The binder covers a largely hydrophobic surface of helices and neighboring loops on a putative heme NO binding protein from Alcanivoracaceae. The binder itself is a 66-residue, three-helix miniprotein. All structures and effects on binding described here are computed by a prediction model, not measured in a laboratory.

Target sequence: MHGVILAHLRHFVTDRYGQSVWDDVNHRAGLTDCLHVPIQLYPDSHLEDLVAALQSVTGLHRDDLLEEFGAWVIPPLINMYRAMIPREWDAVAFLLNVEERIHQRVIRLKNPEATPPRIDVRELEPRVLQVEYRSHRDLSLLALGCVHGVAAFYGEKVEILESEQVDGGVRRFVVRLEPAA

Starting binder: QESMSWLEFMMYMAATRQAFLDKYRAAGLSPDEIVQLFKRVERPRVEAFGGDPDLLEEEFREFVNQ

The predicted pose of the binder on its target:
């Protein structure tokens, strides 16, 4: 995986739990000598070991930590890239279109051979979305956290109606988006 | 090896902005020269996504100052 995820995880841990917790987590993961350069590739074990260490230090479950991280990281990213994000989008439009827009309009211009993990979002009925996460990496709760983050950026909250593991390493969520106020 | 594509893409774009800034600072370009170069390089990507390239200067200057 790219070092960008690991660099953002470091900032999340430092911001939420403090520098001393990050130093402890990084030490427990055996990565104190590793500088995660954002544009470099690292083994998936780096993320897994850091999250496992964070679970040991905080007592919080891995999936809850991944969900918190996703919700934390997304609003600043959307704000940083507001020139790129169509102004007419709301949370539902973002979630329905962002994957396809990147794959077909941006990545195809630069690297058409890349086949990143697929997040399939469908609207089952008004404001009710099916989100399917398809990857051999078990990051489905990070993906769900990002759904929370997108909703929060647009002033909405997410209610999880269904969550299930389906065949072939697919995780399916059914969510409702509602105004937070 | 795999991750959520739009999330990793957005994080990757953020990292490439920092690398871009560092590269051209080291090459001796002025802040204004770097901003104009950034706008020229990024315009096609913003247009392909369906965004507004006229917001790029303000957005990049905020990035530089954070």
């Amino acid at each position: 995986m790219h070092g960008v995820i690991l660099a953002h995880l470091r900032h999340f841990v430092t911001d939420r739990y403090g520098q001393s917790v990050w130093d402890d987590v990084n030490h427990r993961a055996g990565l104190t000598d590793c500088l995660h350069v954002p544009i470099q590739l690292y083994p998936d074990s780096h993320l897994e070991d850091l999250v496992a260490a964070l679970q040991s230090v905080t007592g919080l479950h891995r999936d809850d930590l991944l969900e918190e991280f996703g919700a934390w990281v997304i609003p600043p990213l959307i704000n940083m890239y507001r020139a790129m994000i169509p102004r007419e989008w709301d949370a539902v439009a973002f979630l329905l279109n962002v994957e396809e827009r990147i794959h077909q309009r941006v990545i195809r211009l630069k690297n058409p051979e890349a086949t990143p993990p697929r997040i399939d979002v469908r609207e089952l009925e008004p404001r009710v979305l099916q989100v399917e996460y398809r990857s051999h990496r078990d990051l489905s709760l990070l993906a769900l956290g990002c759904v929370h983050g997108v909703a929060a950026f647009y002033g909405e909250k997410v209610e999880i109606l269904e969550s299930e593991q389906v065949d072939g390493g697919v995780r399916r969520f059914v969510v409702r988006l509602e105004p937070a106020a | 090896q795999e991750s959520m594509s739009w999330l990793e893409f957005m994080m990757y774009m953020a990292a490439t902005r920092q690398a871009f800034l560092d590269k051209y600072r080291a090459a001796g370009l002025s802040p204004d020269e770097i901003v104009q170069l950034f706008k020229r390089v990024e315009r096609p990507r913003v247009e392909a996504f369906g965004g507004d390239p006229d917001l790029l200067e303000e957005e990049f200057r905020e990035f530089v100052n954070q």

Each round mutates the incumbent, the best design so far, and is judged against it.

Problem: What happens when binder leucine 56, in the third helix, changes to serine?

Solution: The variant ranks far lower and is dropped. Leucine rests against target Ala83, whereas the serine variant has no reliable placement. A small polar side chain probably cannot replace that hydrophobic support.

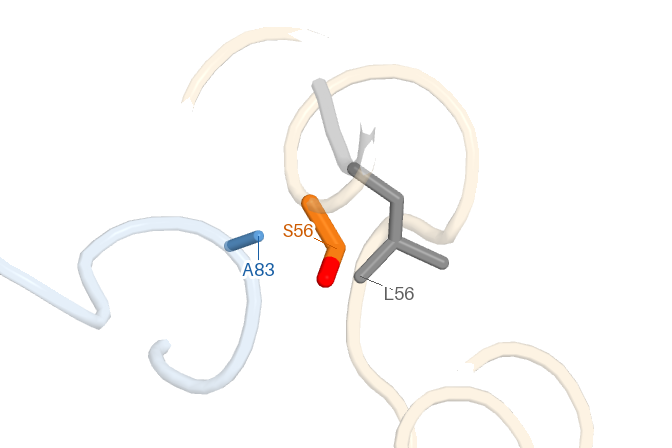
Leucine 56 to serine beside target Ala83, with the old side chain gray, the new one orange and target residues blue. Throughout, dashed lines are the polar contacts of just the one model drawn; a bond that most other predictions lack is treated as absent in the text.

Problem: How does methionine 13 to tyrosine, in the first helix, fare?

Solution: Predicted affinity falls, so methionine stays. It touches target Tyr81 and Met84, with a backbone hydrogen bond to Tyr81. Tyrosine keeps only the Tyr81 packing, suggesting that a rigid ring fits less well than a flexible chain.

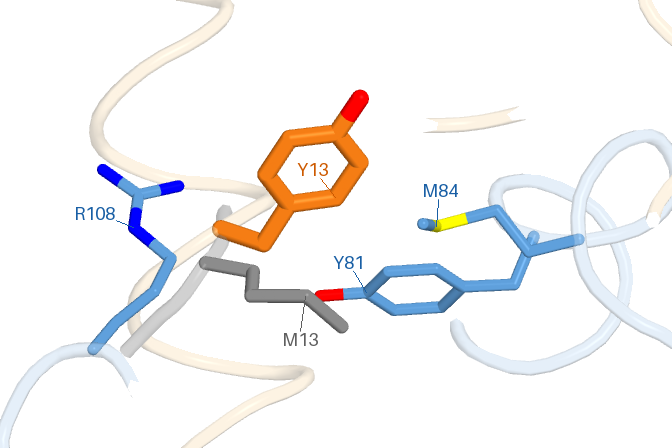
Methionine 13 to tyrosine, with target Tyr81, Met84 and Arg108.

Problem: What follows from combining glutamine 1 to tyrosine, phenylalanine 9 to alanine and valine 46 to isoleucine?

Solution: The set ranks lower and is discarded. In the first helix, alanine keeps target Val106 but gives up Ile102 and Ile107. The terminal residue only grazes the target either way, and isoleucine, in the second helix, adds target Ala83. Losing the ring is a plausible cause, though it is not tested alone.

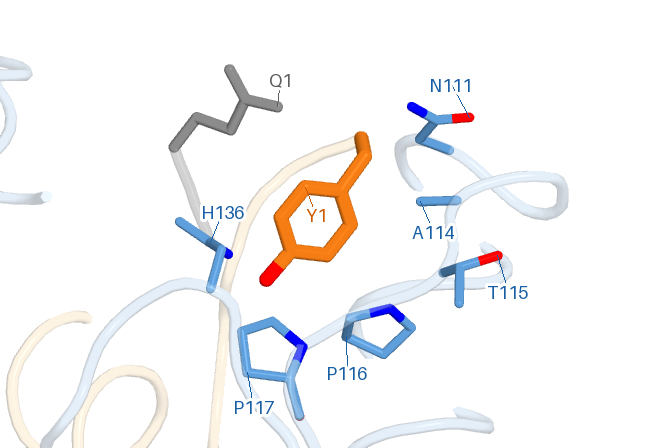
Glutamine 1 to tyrosine, old binder overlaid on the new pose, near target Ala114 and His136.

Problem: What about arginine 17 to tryptophan, leucine 55 to tyrosine and glutamate 59 to tyrosine?

Solution: Predicted affinity falls sharply, and the incumbent stands. The original residues meet the target between Met80 and Ala83, with arginine and glutamate hydrogen bonding to its backbone. The variant cannot be placed with confidence. Three rings may crowd this stretch, but none can be blamed individually.

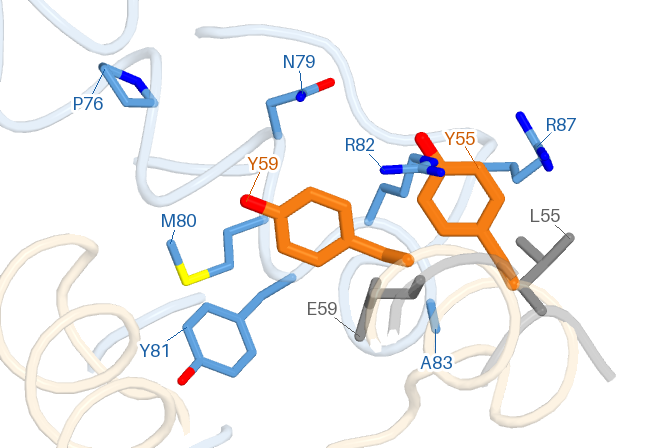
Glutamate 59 to tyrosine and leucine 55 to tyrosine, overlaid on the earlier pose near target Met80 to Ala83.

Problem: What does glycine 51 to methionine do in the loop between the second and third helices?

Solution: It is predicted to diminish binding greatly and is rejected. Glycine forms a backbone-to-backbone hydrogen bond with target Met84, while the variant has no dependable pose. A long nonpolar chain may suit this close approach poorly.

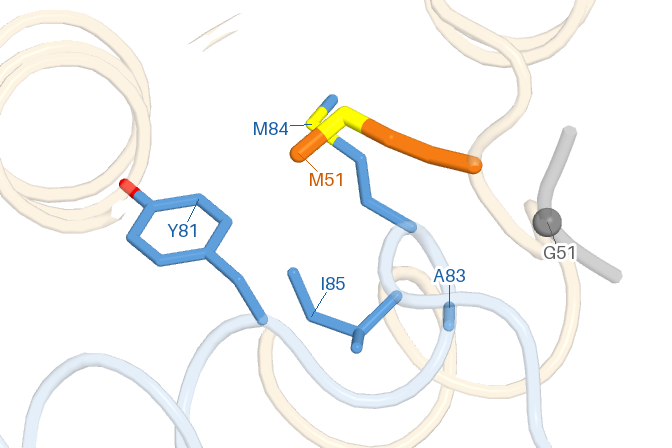
Glycine 51 to methionine, overlaid on the earlier pose near target Ala83, Met84 and Ile85.

Problem: How does methionine 13 to glutamate compare?

Solution: It ranks lower, leaving methionine in place. Glutamate keeps both interactions with target Tyr81 but, like tyrosine, loses Met84. That shared loss suggests that bridging the two target side chains matters.

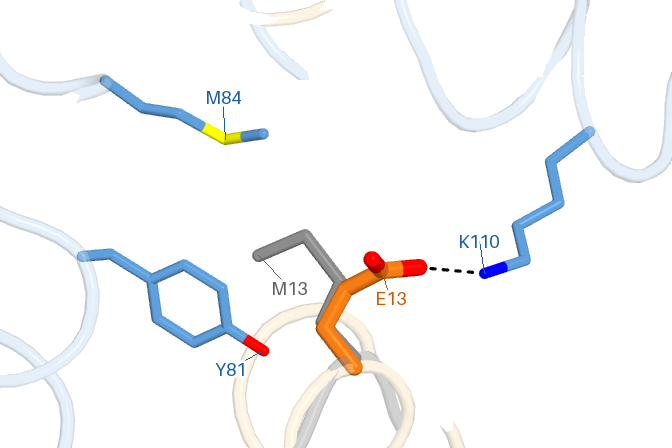
Methionine 13 to glutamate, with target Tyr81, Met84 and Lys110.

Problem: What results from tyrosine 12 to methionine, alanine 14 to histidine and phenylalanine 49 to tyrosine?

Solution: Predicted affinity holds about level, and the incumbent is retained. In the first helix, methionine adds target Val4 and Pro38, while histidine trades Tyr81 for Leu77. In the second, the new tyrosine leaves target Ile85, Pro86, Trp89 and other hydrophobic neighbors for Arg105 and Arg108. Gains and losses may cancel.

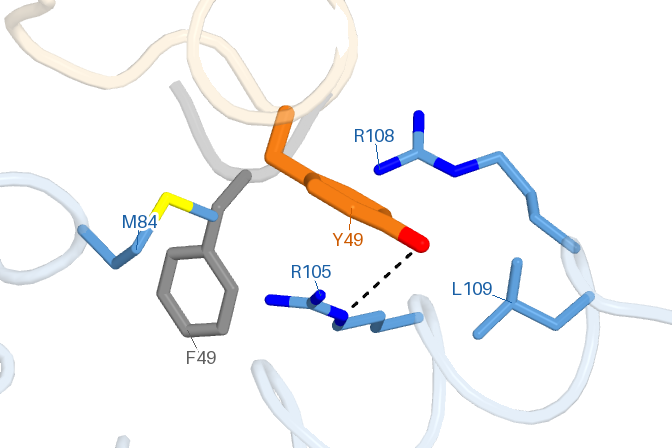
Phenylalanine 49 to tyrosine, old binder overlaid on the new pose, near target Met84, Arg105 and Arg108.

Problem: What is the effect of leucine 55 to glutamine, leucine 56 to threonine and glutamate 59 to glutamine?

Solution: Together they are predicted to diminish binding, and none is kept. Binder Gln55 swaps packing on target Ala83 for a hydrogen bond to Arg87, and Thr56 only brushes Ala83. Binder Gln59 shifts its hydrogen bonds from the backbone of target Arg82 and Ala83 to that of Asn79 and Met80. The new bonds may not repay the lost hydrophobic cover.

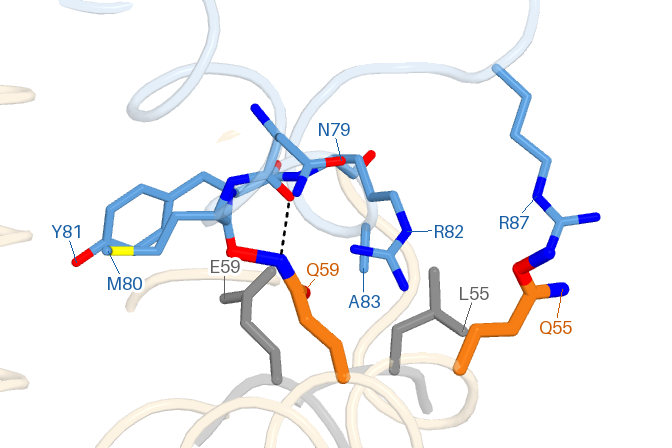
Glutamate 59 to glutamine and leucine 55 to glutamine, with target Asn79 to Ala83 and Arg87.

Problem: How does methionine 10 to phenylalanine, in the first helix, turn out?

Solution: Predicted affinity rises, making this the incumbent. Methionine touches target Leu77, Ile78 and Tyr81, whereas phenylalanine touches Tyr81 and Val98. The ring may fill this hydrophobic space better, although the contacts alone do not explain the gain.

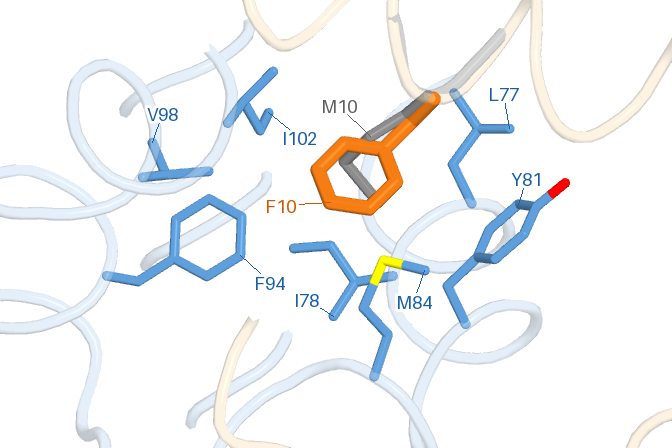
Methionine 10 to phenylalanine, with target Leu77, Ile78, Tyr81 and Val98.

Problem: What comes of glutamate 2 to glutamine, serine 5 to threonine and phenylalanine 49 to leucine?

Solution: The combination ranks much lower and is set aside. Near the binder's N-terminus, glutamine loses the hydrogen bonds to target Ser135 and His136, while threonine picks up Pro117. Leucine no longer reaches target Ile85, Pro86 or Trp89. Either loss could contribute.

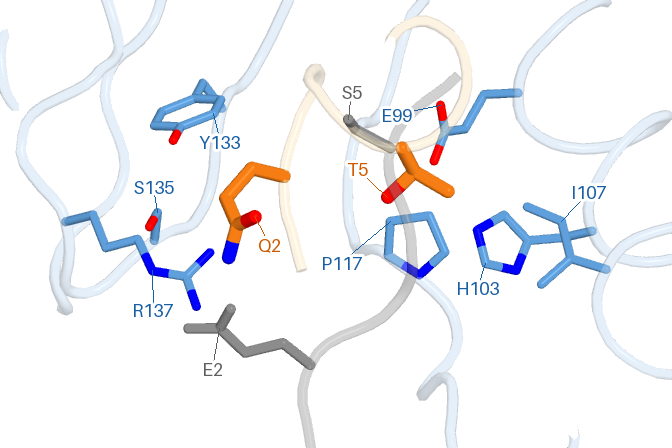
Glutamate 2 to glutamine and serine 5 to threonine, old binder overlaid on the new pose, near target Pro117, Ser135 and Arg137.

Problem: What happens with serine 5 to valine, glutamate 8 to aspartate and glycine 51 to asparagine?

Solution: These are predicted to boost binding, and all are carried forward. The pose shifts, bringing binder Trp6 against target Leu95 and Ile119. Valine also meets Ile119, where serine only skimmed target Glu99, while aspartate gives up a salt bridge to target Arg137. Asparagine replaces glycine's bond to target Met84 with hydrogen bonds to the backbone of Arg82, Ala83 and Ile85. Its short amide appears well matched to this loop, though the credit cannot be divided.

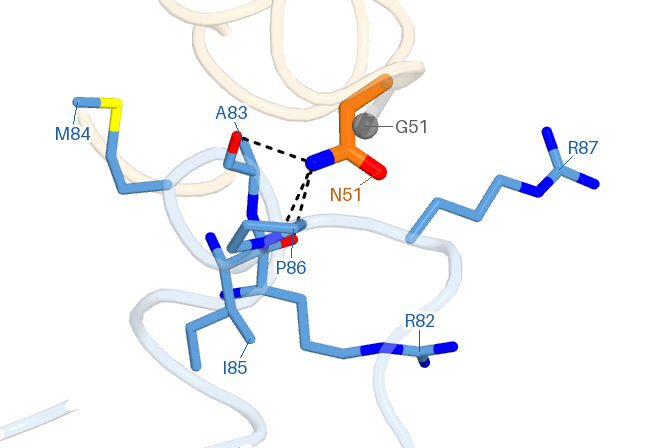
Glycine 51 to asparagine, old binder overlaid on the new pose, beside target Arg82 to Arg87.

Problem: What does asparagine 51 to phenylalanine do?

Solution: Predicted affinity falls steeply, so asparagine remains. No trustworthy pose emerges. The ring cannot reproduce the amide's hydrogen bonds and, like methionine, is probably too bulky here.

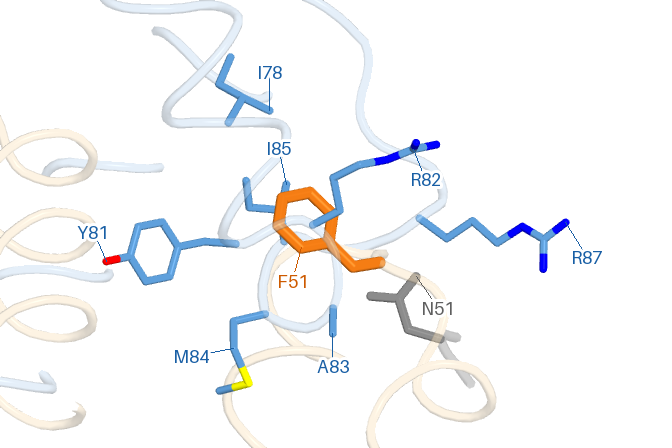
Asparagine 51 to phenylalanine, overlaid on the earlier pose near target Arg82, Ala83 and Ile85.

Problem: How do glutamine 1 to glycine, tryptophan 6 to phenylalanine and arginine 17 to tyrosine fare?

Solution: The variant ranks higher and becomes the incumbent. In the first helix, phenylalanine keeps target Leu95, Ile119, Val121, Val131, Cys146 and Val147, but loses some of tryptophan's packing and its hydrogen bond to Leu95. Tyrosine lies against target Tyr81, as arginine did, and the terminus stays peripheral. The smaller ring may sit more comfortably, but the contacts do not single out a cause.

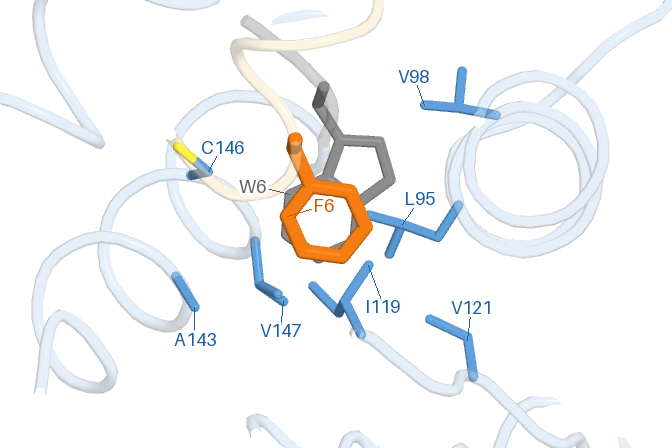
Tryptophan 6 to phenylalanine, with target Leu95, Ile119, Val121, Cys146 and Val147.

Problem: What is the outcome of leucine 55 to lysine?

Solution: The ranking is essentially unchanged, and leucine is kept. Lysine loses target Arg82 but still touches Ala83, perhaps because its hydrocarbon stem can stand in for leucine.

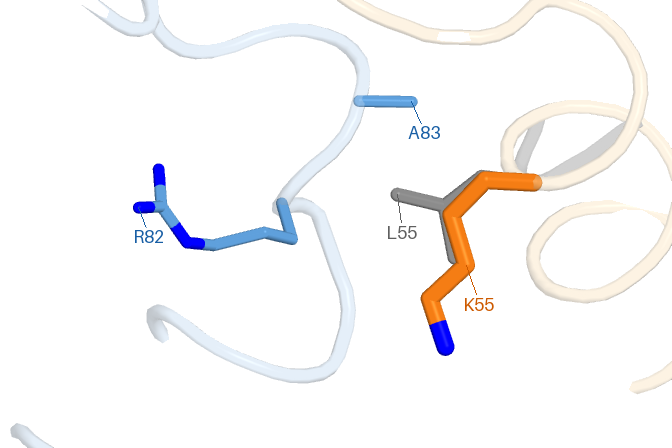
Leucine 55 to lysine, with target Arg82 and Ala83.

Problem: What follows from phenylalanine 10 to tryptophan, glutamine 18 to methionine and asparagine 51 to glutamine?

Solution: The trio ranks far lower and is not adopted. In the incumbent, binder Phe10 nestles among target Ile74, Leu77, Ile78, Tyr81 and Phe94, and binder Gln18 touches target Ile39. The variant has no credible placement. Tryptophan may overfill its pocket, or the longer amide may miss the loop backbone.

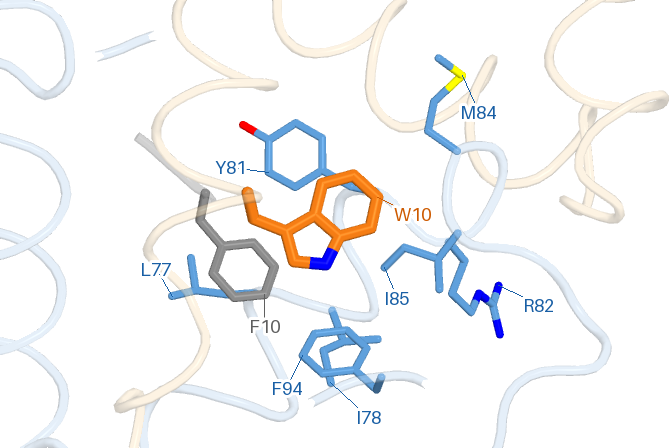
Phenylalanine 10 to tryptophan, overlaid on the earlier pose near target Leu77, Ile78, Tyr81 and Phe94.

The best design comes from round 13 and includes the mutations of rounds 9 and 11. It ranks far higher than the start, with a confidently predicted interface.

Final binder: GESMVFLDFFMYMAATYQAFLDKYRAAGLSPDEIVQLFKRVERPRVEAFGNDPDLLEEEFREFVNQ

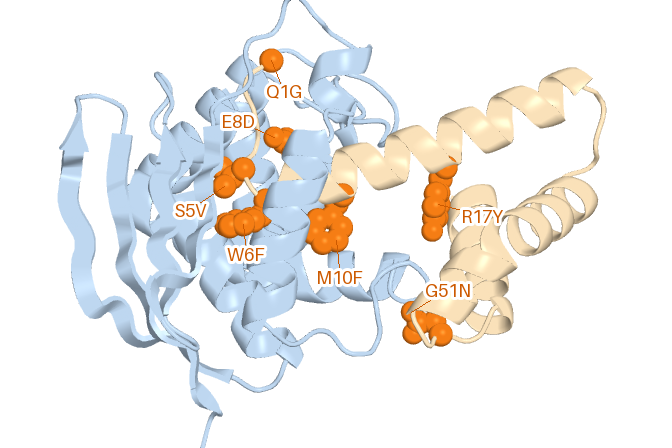
The final complex, target pale blue and binder pale orange, with side chains that differ from the start as orange spheres.

The predictions favor a hydrophobic first helix. Binder Phe6 sits by target Leu95, Ile119 and Cys146, flanked by binder Val5 and Leu7. Binder Phe9 covers target Ile102, Phe10 fills the space beside target Tyr81, and flexible Met13 bridges target Tyr81 and Met84. Of the favored mutations, only phenylalanine at position 10 is tested alone.

Around target Arg82 to Ile85, the predictions favor a short amide at binder position 51, leucine at 56, a ring at 49 and glutamate at 59 to bond with the backbone. Binder Glu2 supplies hydrogen bonds near target Ser135, and position 55 tolerates lysine. They disfavor bulky nonpolar residues at 51, serine at 56, and tyrosine or glutamate at 13. On the weaker evidence of combined mutations, they also disfavor shrinking the side chains at 9 or 49, enlarging the ring at 10, and crowding the third helix with aromatics.